Researcher: How does a small helical binder grip a surface that mixes oily leucines and aromatic rings with threonine hydroxyls and charged groups? The target is a bacterial isochorismatase-like domain-containing protein.

Its sequence: MAKNDQQSFPDIAANAVLLVDVINDLEFEGGKAILEHALPMAERLAALKAKAREAAVPIIYLNDNFGQWRSDFRAVVEQNVNGDVRGQPIAQRLQPESEDYFVLKPKHSGFFGTTLETLLRFLQTRRLVIGGLTTDMCVHFTAMDAYLRDYKVHIPCDGSAASSPAIHEQAIRYMARQLKADTAPVSDVDFP

The starting 63-residue minibinder: SRERRERYRELLPYFESELRKLAAKRENLKRGGRPESEIQHIDSQLAMVKKLYDKTLKALRNV

The predicted pose of the binder on its target:
Amino acid sequence: MAKNDQQSFPDIAANAVLLVDVINDLEFEGGKAILEHALPMAERLAALKAKAREAAVPIIYLNDNFGQWRSDFRAVVEQNVNGDVRGQPIAQRLQPESEDYFVLKPKHSGFFGTTLETLLRFLQTRRLVIGGLTTDMCVHFTAMDAYLRDYKVHIPCDGSAASSPAIHEQAIRYMARQLKADTAPVSDVDFP
Amino acid sequence: SRERRERYRELLPYFESELRKLAAKRENLKRGGRPESEIQHIDSQLAMVKKLYDKTLKALRNV
């Protein structure tokens, strides 16, 4: 974890990008269907990362530890980027960089049982742009916890994926209505 | 800036509280005989919060 070691103060942009479960082998039942829809998502998230990087907006990976509490995130990345796993194309496209933050999560929400809120308070973040897998599960639970903590939430409609477009679209509509989430696509994400 | 410094100063009690909560959780896991892997996860969380706390202290000393 060499991220931001040389900064005296965090970026005051008040924004962070959360990438949920994008370093994922997708070997579970249903992973094949998710991969089909996650490939276009990965391209959109790569564009989002580029926007965030240019604006000095912190990027935080929120990843399931896959039941391996001893796994450091580097090992998870290595296994998915260089291993022969279904999710390899996603992991390779969205490979974390040295300035990115990482939080391993034991459950669906990136806030539950983690140091995410502690990190966000250090960064003085107020708005979260959230993408990744899956729209209806870990993205949804993370967005719900963010909303409950009074973060402004943006879930780009093309920045996440589920096992089908119907499930994805239903989840996007639900979050827009119930969590007041902005759902404009990645192309419309602006970091002032 | 003065505003950033004051916001960081306000975070110190929060970080100290988080460190205490994690230390207590670690002790409860040890006392309960939980697997070492769970304790090591808490240790990684402690390490992150300590790093953020130290960065905050360093930023406040930088005048």

Modeller: Every structure and outcome here is computed, with no binding measured. The binder's first helix lays L11, Y14 and F15 against a target helix bearing T118, R121 and F122. Its second helix runs from target W69 past T115 to F122.

Researcher: If the binder carried M48F and T56R, would it bind more strongly?

Modeller: Yes, binding is predicted to strengthen. In the second helix, M48 touches target T115, while the broader phenylalanine also reaches Y101 and L119. Binder T56 only grazes target F122, whereas arginine lies against it and hydrogen-bonds to its backbone. Either edit could supply the gain, and both enter the running best.

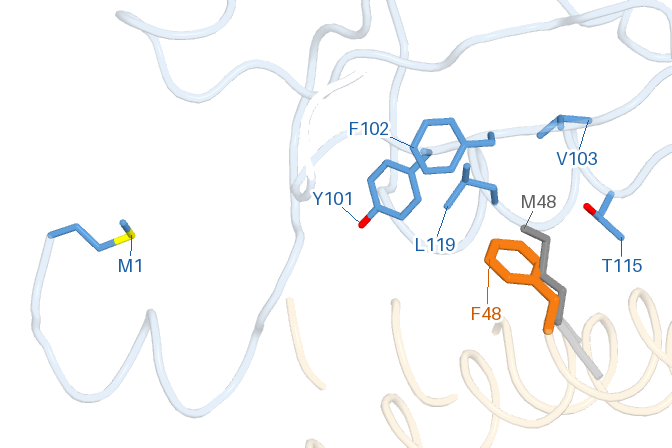
M48F near target Y101, T115 and L119, with the old side chain gray, the new one orange and target residues blue. Only one of the repeated predictions is pictured each time, with dashes for its possible hydrogen bonds; the description keeps to bonds found in a majority of the models.

Researcher: Would you keep E18K or drop it?

Modeller: Drop it; predicted binding suffers badly. E18, in the first helix, only brushes target T118, yet with lysine the binder has no reliable placement. That faint contact doesn't explain the loss, though the negative charge may matter.

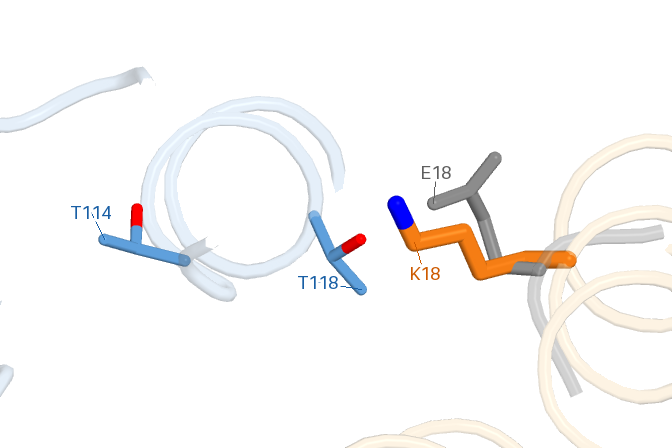
E18K beside target T114 and T118.

Researcher: Is S37F with F48H a gain, a loss or neutral?

Modeller: A predicted loss. Binder position 37 keeps target W69 but loses R70. Histidine at 48 hydrogen-bonds to target T115 but gives up Y101 and L119. A smaller, polar ring may cover that oily patch poorly, although neither edit is isolated.

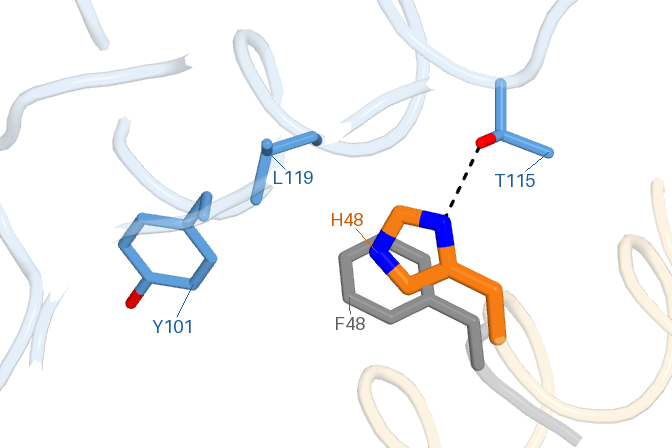
F48H with target Y101, T115 and L119.

Researcher: What do R4W and F48V do to binding?

Modeller: They weaken it sharply in the prediction, leaving no dependable complex. In the running best, R4 of the first helix rests on target F9, and binder F48 spans target Y101, T115 and L119. Valine may be too short for that span, or tryptophan too bulky for its site.

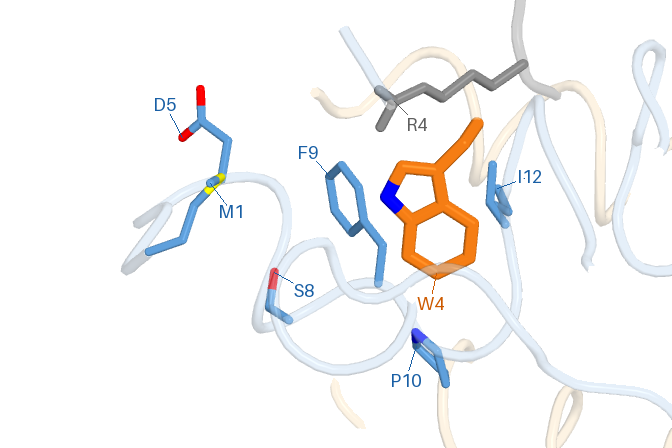
R4W near target F9, P10 and I12.

Researcher: How would binding shift with R4K alone?

Modeller: It is expected to hold steady. Lysine keeps the positive charge but leaves target F9, merely skimming D11 and I12. Arginine's contact with that ring therefore seems dispensable. The running best still retains R4.

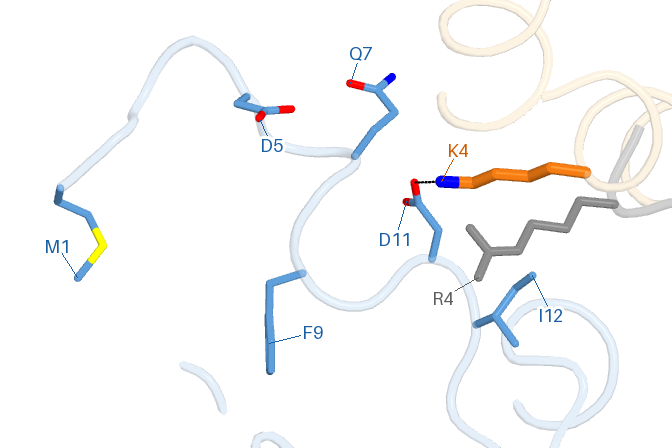
R4K near target F9, D11 and I12.

Researcher: What is the impact of Y14S with E18I?

Modeller: Predicted binding strength falls steeply, and no convincing pose emerges. Binder Y14 hydrogen-bonds to target T118 and lies against both T118 and R121. Serine retains a hydroxyl but lacks the ring's reach and surface. The binder also loses E18's charge, so the cause is ambiguous.

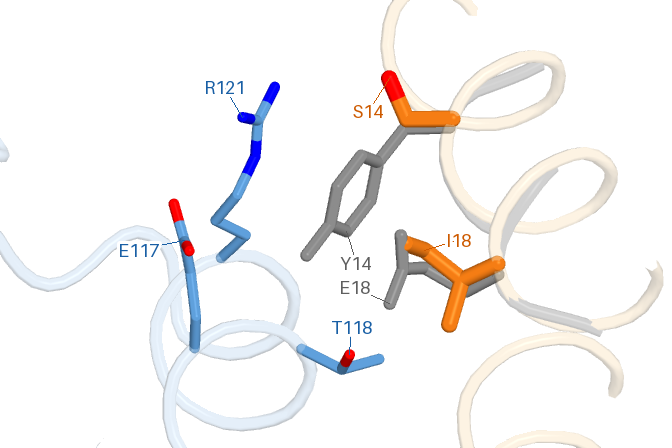
Y14S and E18I laid onto the earlier design's pose, beside target E117, T118 and R121.

Researcher: Would L11F make binding stronger?

Modeller: No, it is predicted to weaken instead. Binder L11 rests against target R121, while phenylalanine meets Q124 in its place. Binder Y8 also loses a hydrogen bond to the backbone of target F9. Leucine plausibly fits better along arginine's hydrocarbon stem.

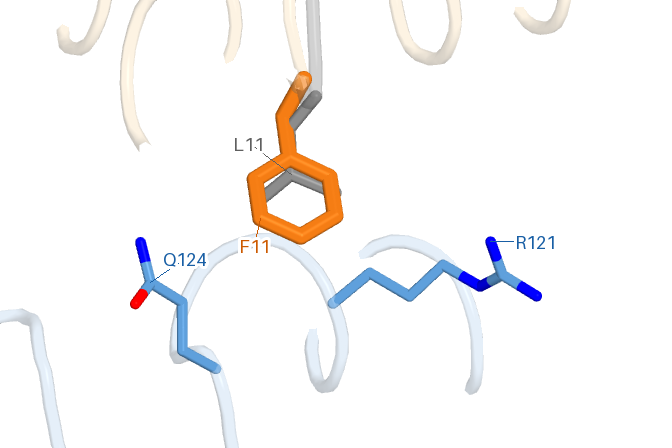
L11F with target R121 and Q124.

Researcher: Would you keep F48Y with L52D?

Modeller: Drop it; modelled binding suffers greatly, with no settled arrangement. L52, in the second helix, nestles against target T118, L119 and F122. Aspartate would put a charge in largely nonpolar surroundings, probably at a high cost in shed water. The added hydroxyl at binder position 48 cannot be judged separately.

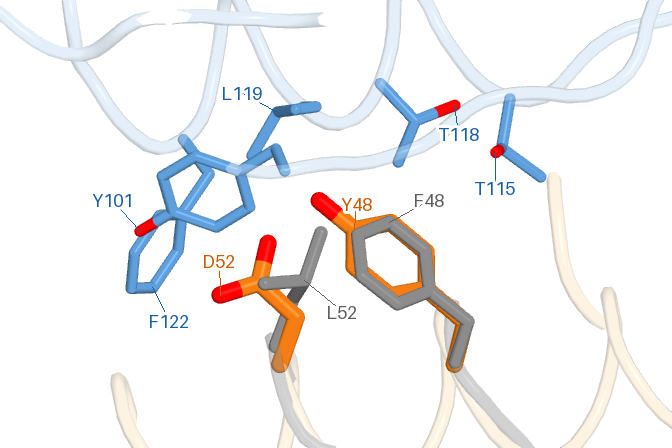
F48Y and L52D laid onto the earlier design's pose, near target Y101, L119 and F122.

Researcher: How would you label Y14F with E18Q?

Modeller: A large predicted loss, without a trustworthy pose. Both edits roughly preserve shape, but one removes the hydroxyl available to bond with target T118, and the other neutralizes binder E18. This suggests that at least one of those polar features matters.

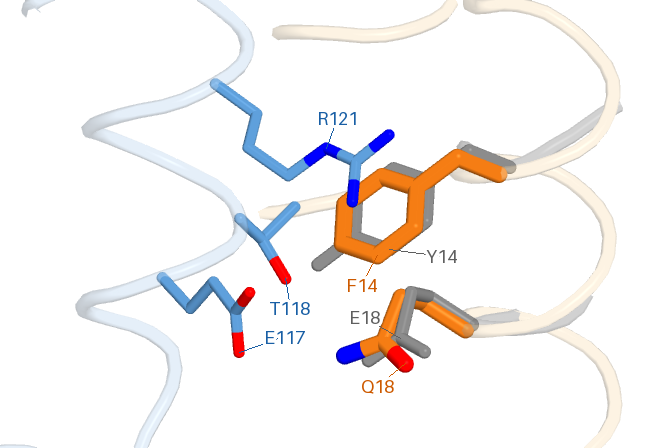
Y14F and E18Q laid onto the earlier design's pose, near target E117, T118 and R121.

Researcher: What do F48P and K55G do?

Modeller: They greatly weaken predicted binding. Proline at 48 trades target Y101, T115 and L119 for V103. Glycine at 55 loses lysine's salt bridge to target D11 and its contact with F122. The binder shifts, and its R7, Y8 and Y14 lose hydrogen bonds. Both new residues tend to destabilize helices, which may compound the lost packing.

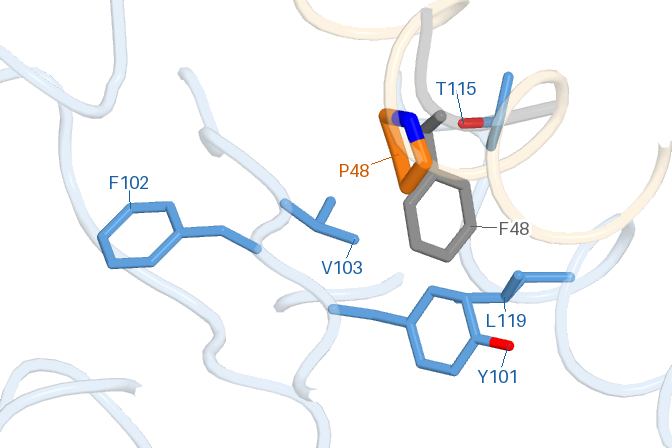
F48P near target Y101, V103 and L119, with the old binder laid onto the new pose.

Researcher: How would binding shift with L52M and K55R?

Modeller: It would likely weaken, by the prediction. Methionine keeps target F122 but loses T118 and L119. Arginine preserves the salt bridge to target D11 and adds a hydrogen bond to the backbone of F9. The binder moves, its R56 also pairing with target D11 while its R4 and Y8 leave target F9. The extra polar links apparently cannot offset what is lost.

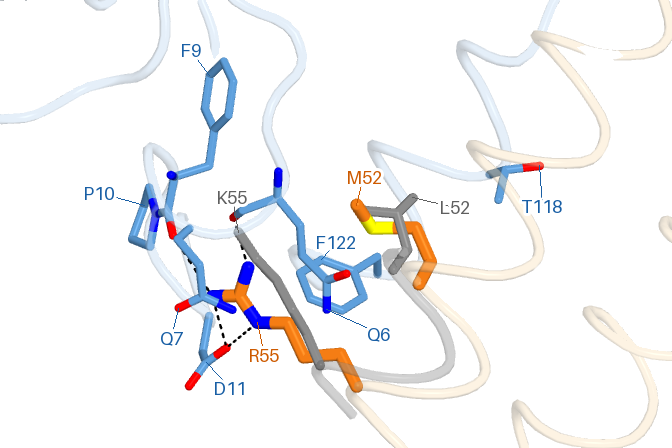
K55R and L52M with target F9, D11, T118 and F122.

Researcher: What impact do H41I and V49P have?

Modeller: Computed binding strength drops sharply, and the binder's placement becomes uncertain. In the running best, H41 touches target W69, and V49 sits against target T115 and T118. Proline lacks the backbone hydrogen a helix needs and may distort the second helix, though losing the ring at 41 could contribute.

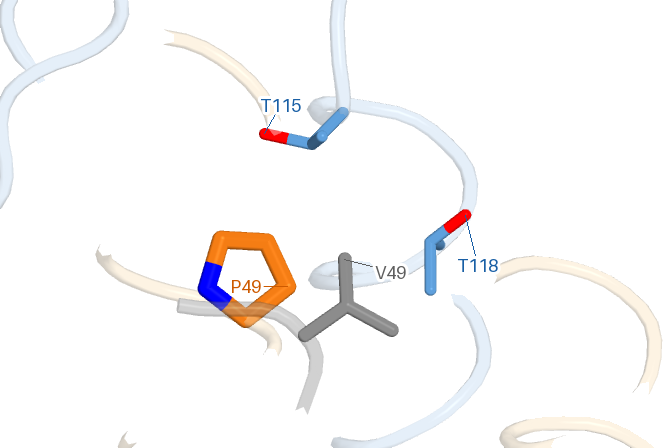
V49P beside target T115 and T118.

Researcher: If the binder carried H41F, would binding get stronger?

Modeller: Yes, it is predicted to. Phenylalanine keeps histidine's contact with target W69 and adds L104. A larger, nonpolar ring plausibly suits those hydrophobic neighbours, and the gain comes even though binder Y8 loses its hydrogen bond to target F9. H41F joins the running best.

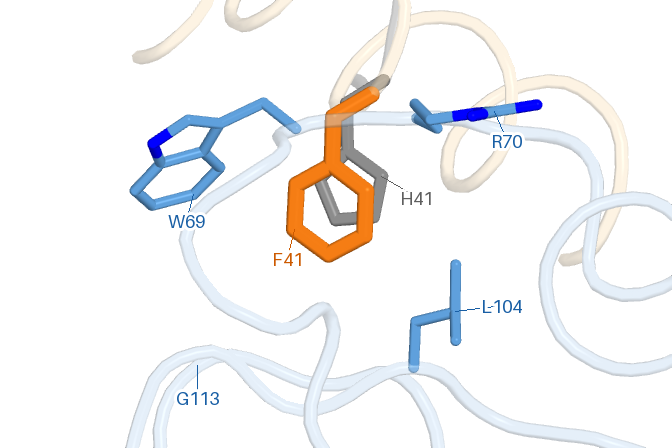
H41F with target W69 and L104.

Researcher: Keep or drop S44A?

Modeller: Either way; predicted binding hardly shifts. S44, in the second helix, touches target S71, whereas alanine has no lasting partner. That small contact seems to contribute little. The running best keeps serine.

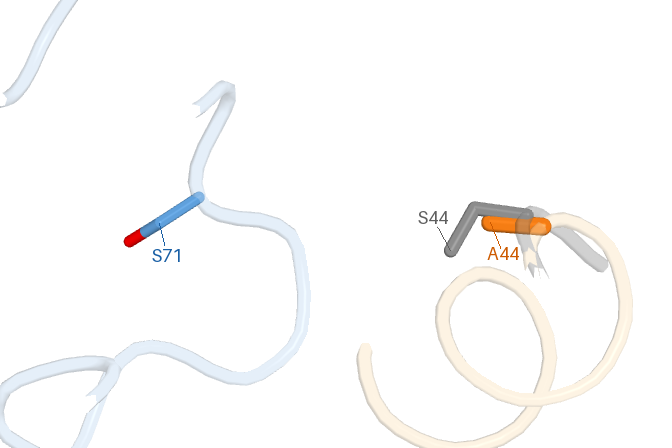
S44A beside target S71.

Researcher: Is L19I with K55S a gain, a loss or neutral?

Modeller: A predicted gain. Position 19, in the first helix, makes no consistent target contact with either side chain. Serine at 55 stays against target F122 but gives up the salt bridge to D11. The contacts don't explain the improvement, and this trial cannot separate the edits. Both are carried forward.

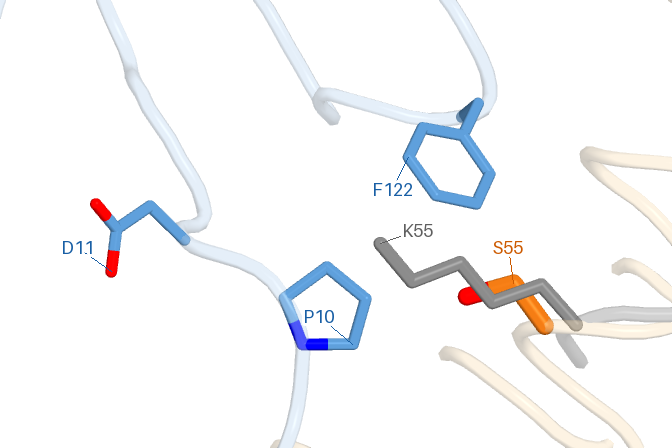
K55S near target P10, D11 and F122.

Researcher: What do S37N and R56F do to binding?

Modeller: They weaken it in the prediction. Binder S37 sits against target W69, which asparagine only skims. Phenylalanine at 56 still touches target F122 but cannot donate arginine's hydrogen bond to its backbone. Either loss could be responsible.

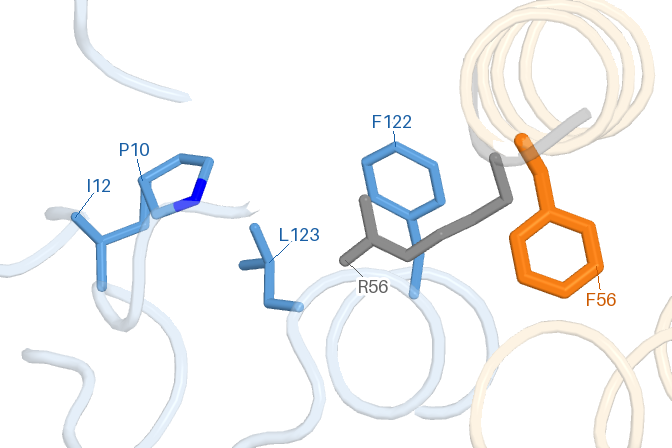
R56F near target F122 and L123.

Researcher: How would binding shift with L52Y?

Modeller: It is expected to weaken greatly, with no credible pose remaining. In the running best, L52 fits against target L119 and F122. Tyrosine is bulkier and carries a hydroxyl. Alongside the aspartate and methionine variants, this suggests a snug, nonpolar site suited to leucine's shape.

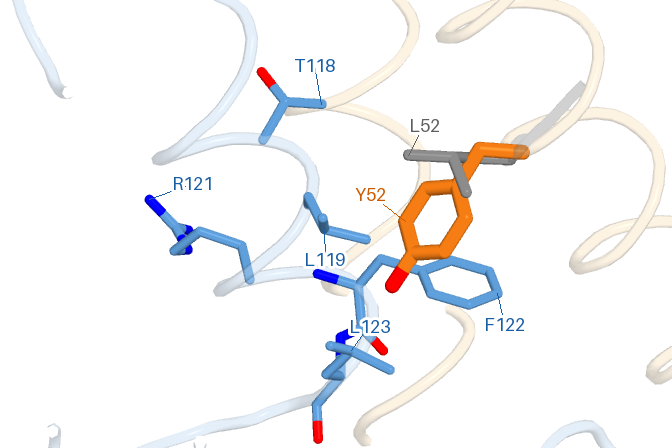
L52Y laid onto the earlier design's pose, near target T118, L119 and F122.

Researcher: Which design is best overall?

Modeller: The one carrying L19I, H41F, M48F, K55S and T56R. Its predicted binding is far better than the starting design's, and its interface is modelled with confidence.

Its sequence: SRERRERYRELLPYFESEIRKLAAKRENLKRGGRPESEIQFIDSQLAFVKKLYDSRLKALRNV

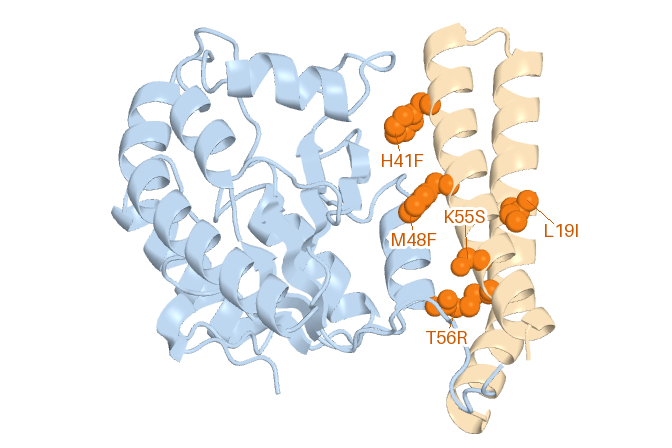
The whole final complex, with the target pale blue, the binder pale orange and side chains that differ from the start as orange spheres.

Researcher: What does this target want from a binder?

Modeller: The predictions favor well-fitted nonpolar side chains along the second helix: phenylalanine at 41 against target W69 and L104, phenylalanine at 48 against Y101 and L119, valine at 49 against T115 and T118, and leucine at 52 against L119 and F122. On the first helix, they favor leucine at 11 against target R121. Single edits support the choices at 11, 41 and 52, while the others rest on paired edits.

Around that core, they favor hydrogen bonds from binder Y14 to target T118 and from binder R56 to the backbone of target F122, again on paired evidence. They also favor keeping binder E18 despite its slight contact. Binder F15 and Q45 sit in the interface too, but remain untested. At the edge, the binder tolerates lysine at 4 and alanine at 44, and a salt bridge to target D11 appears unnecessary.

The predictions argue against charge or extra bulk at binder position 52, a positive charge at 18, small or polar replacements at 48, and helix-breaking residues within the second helix.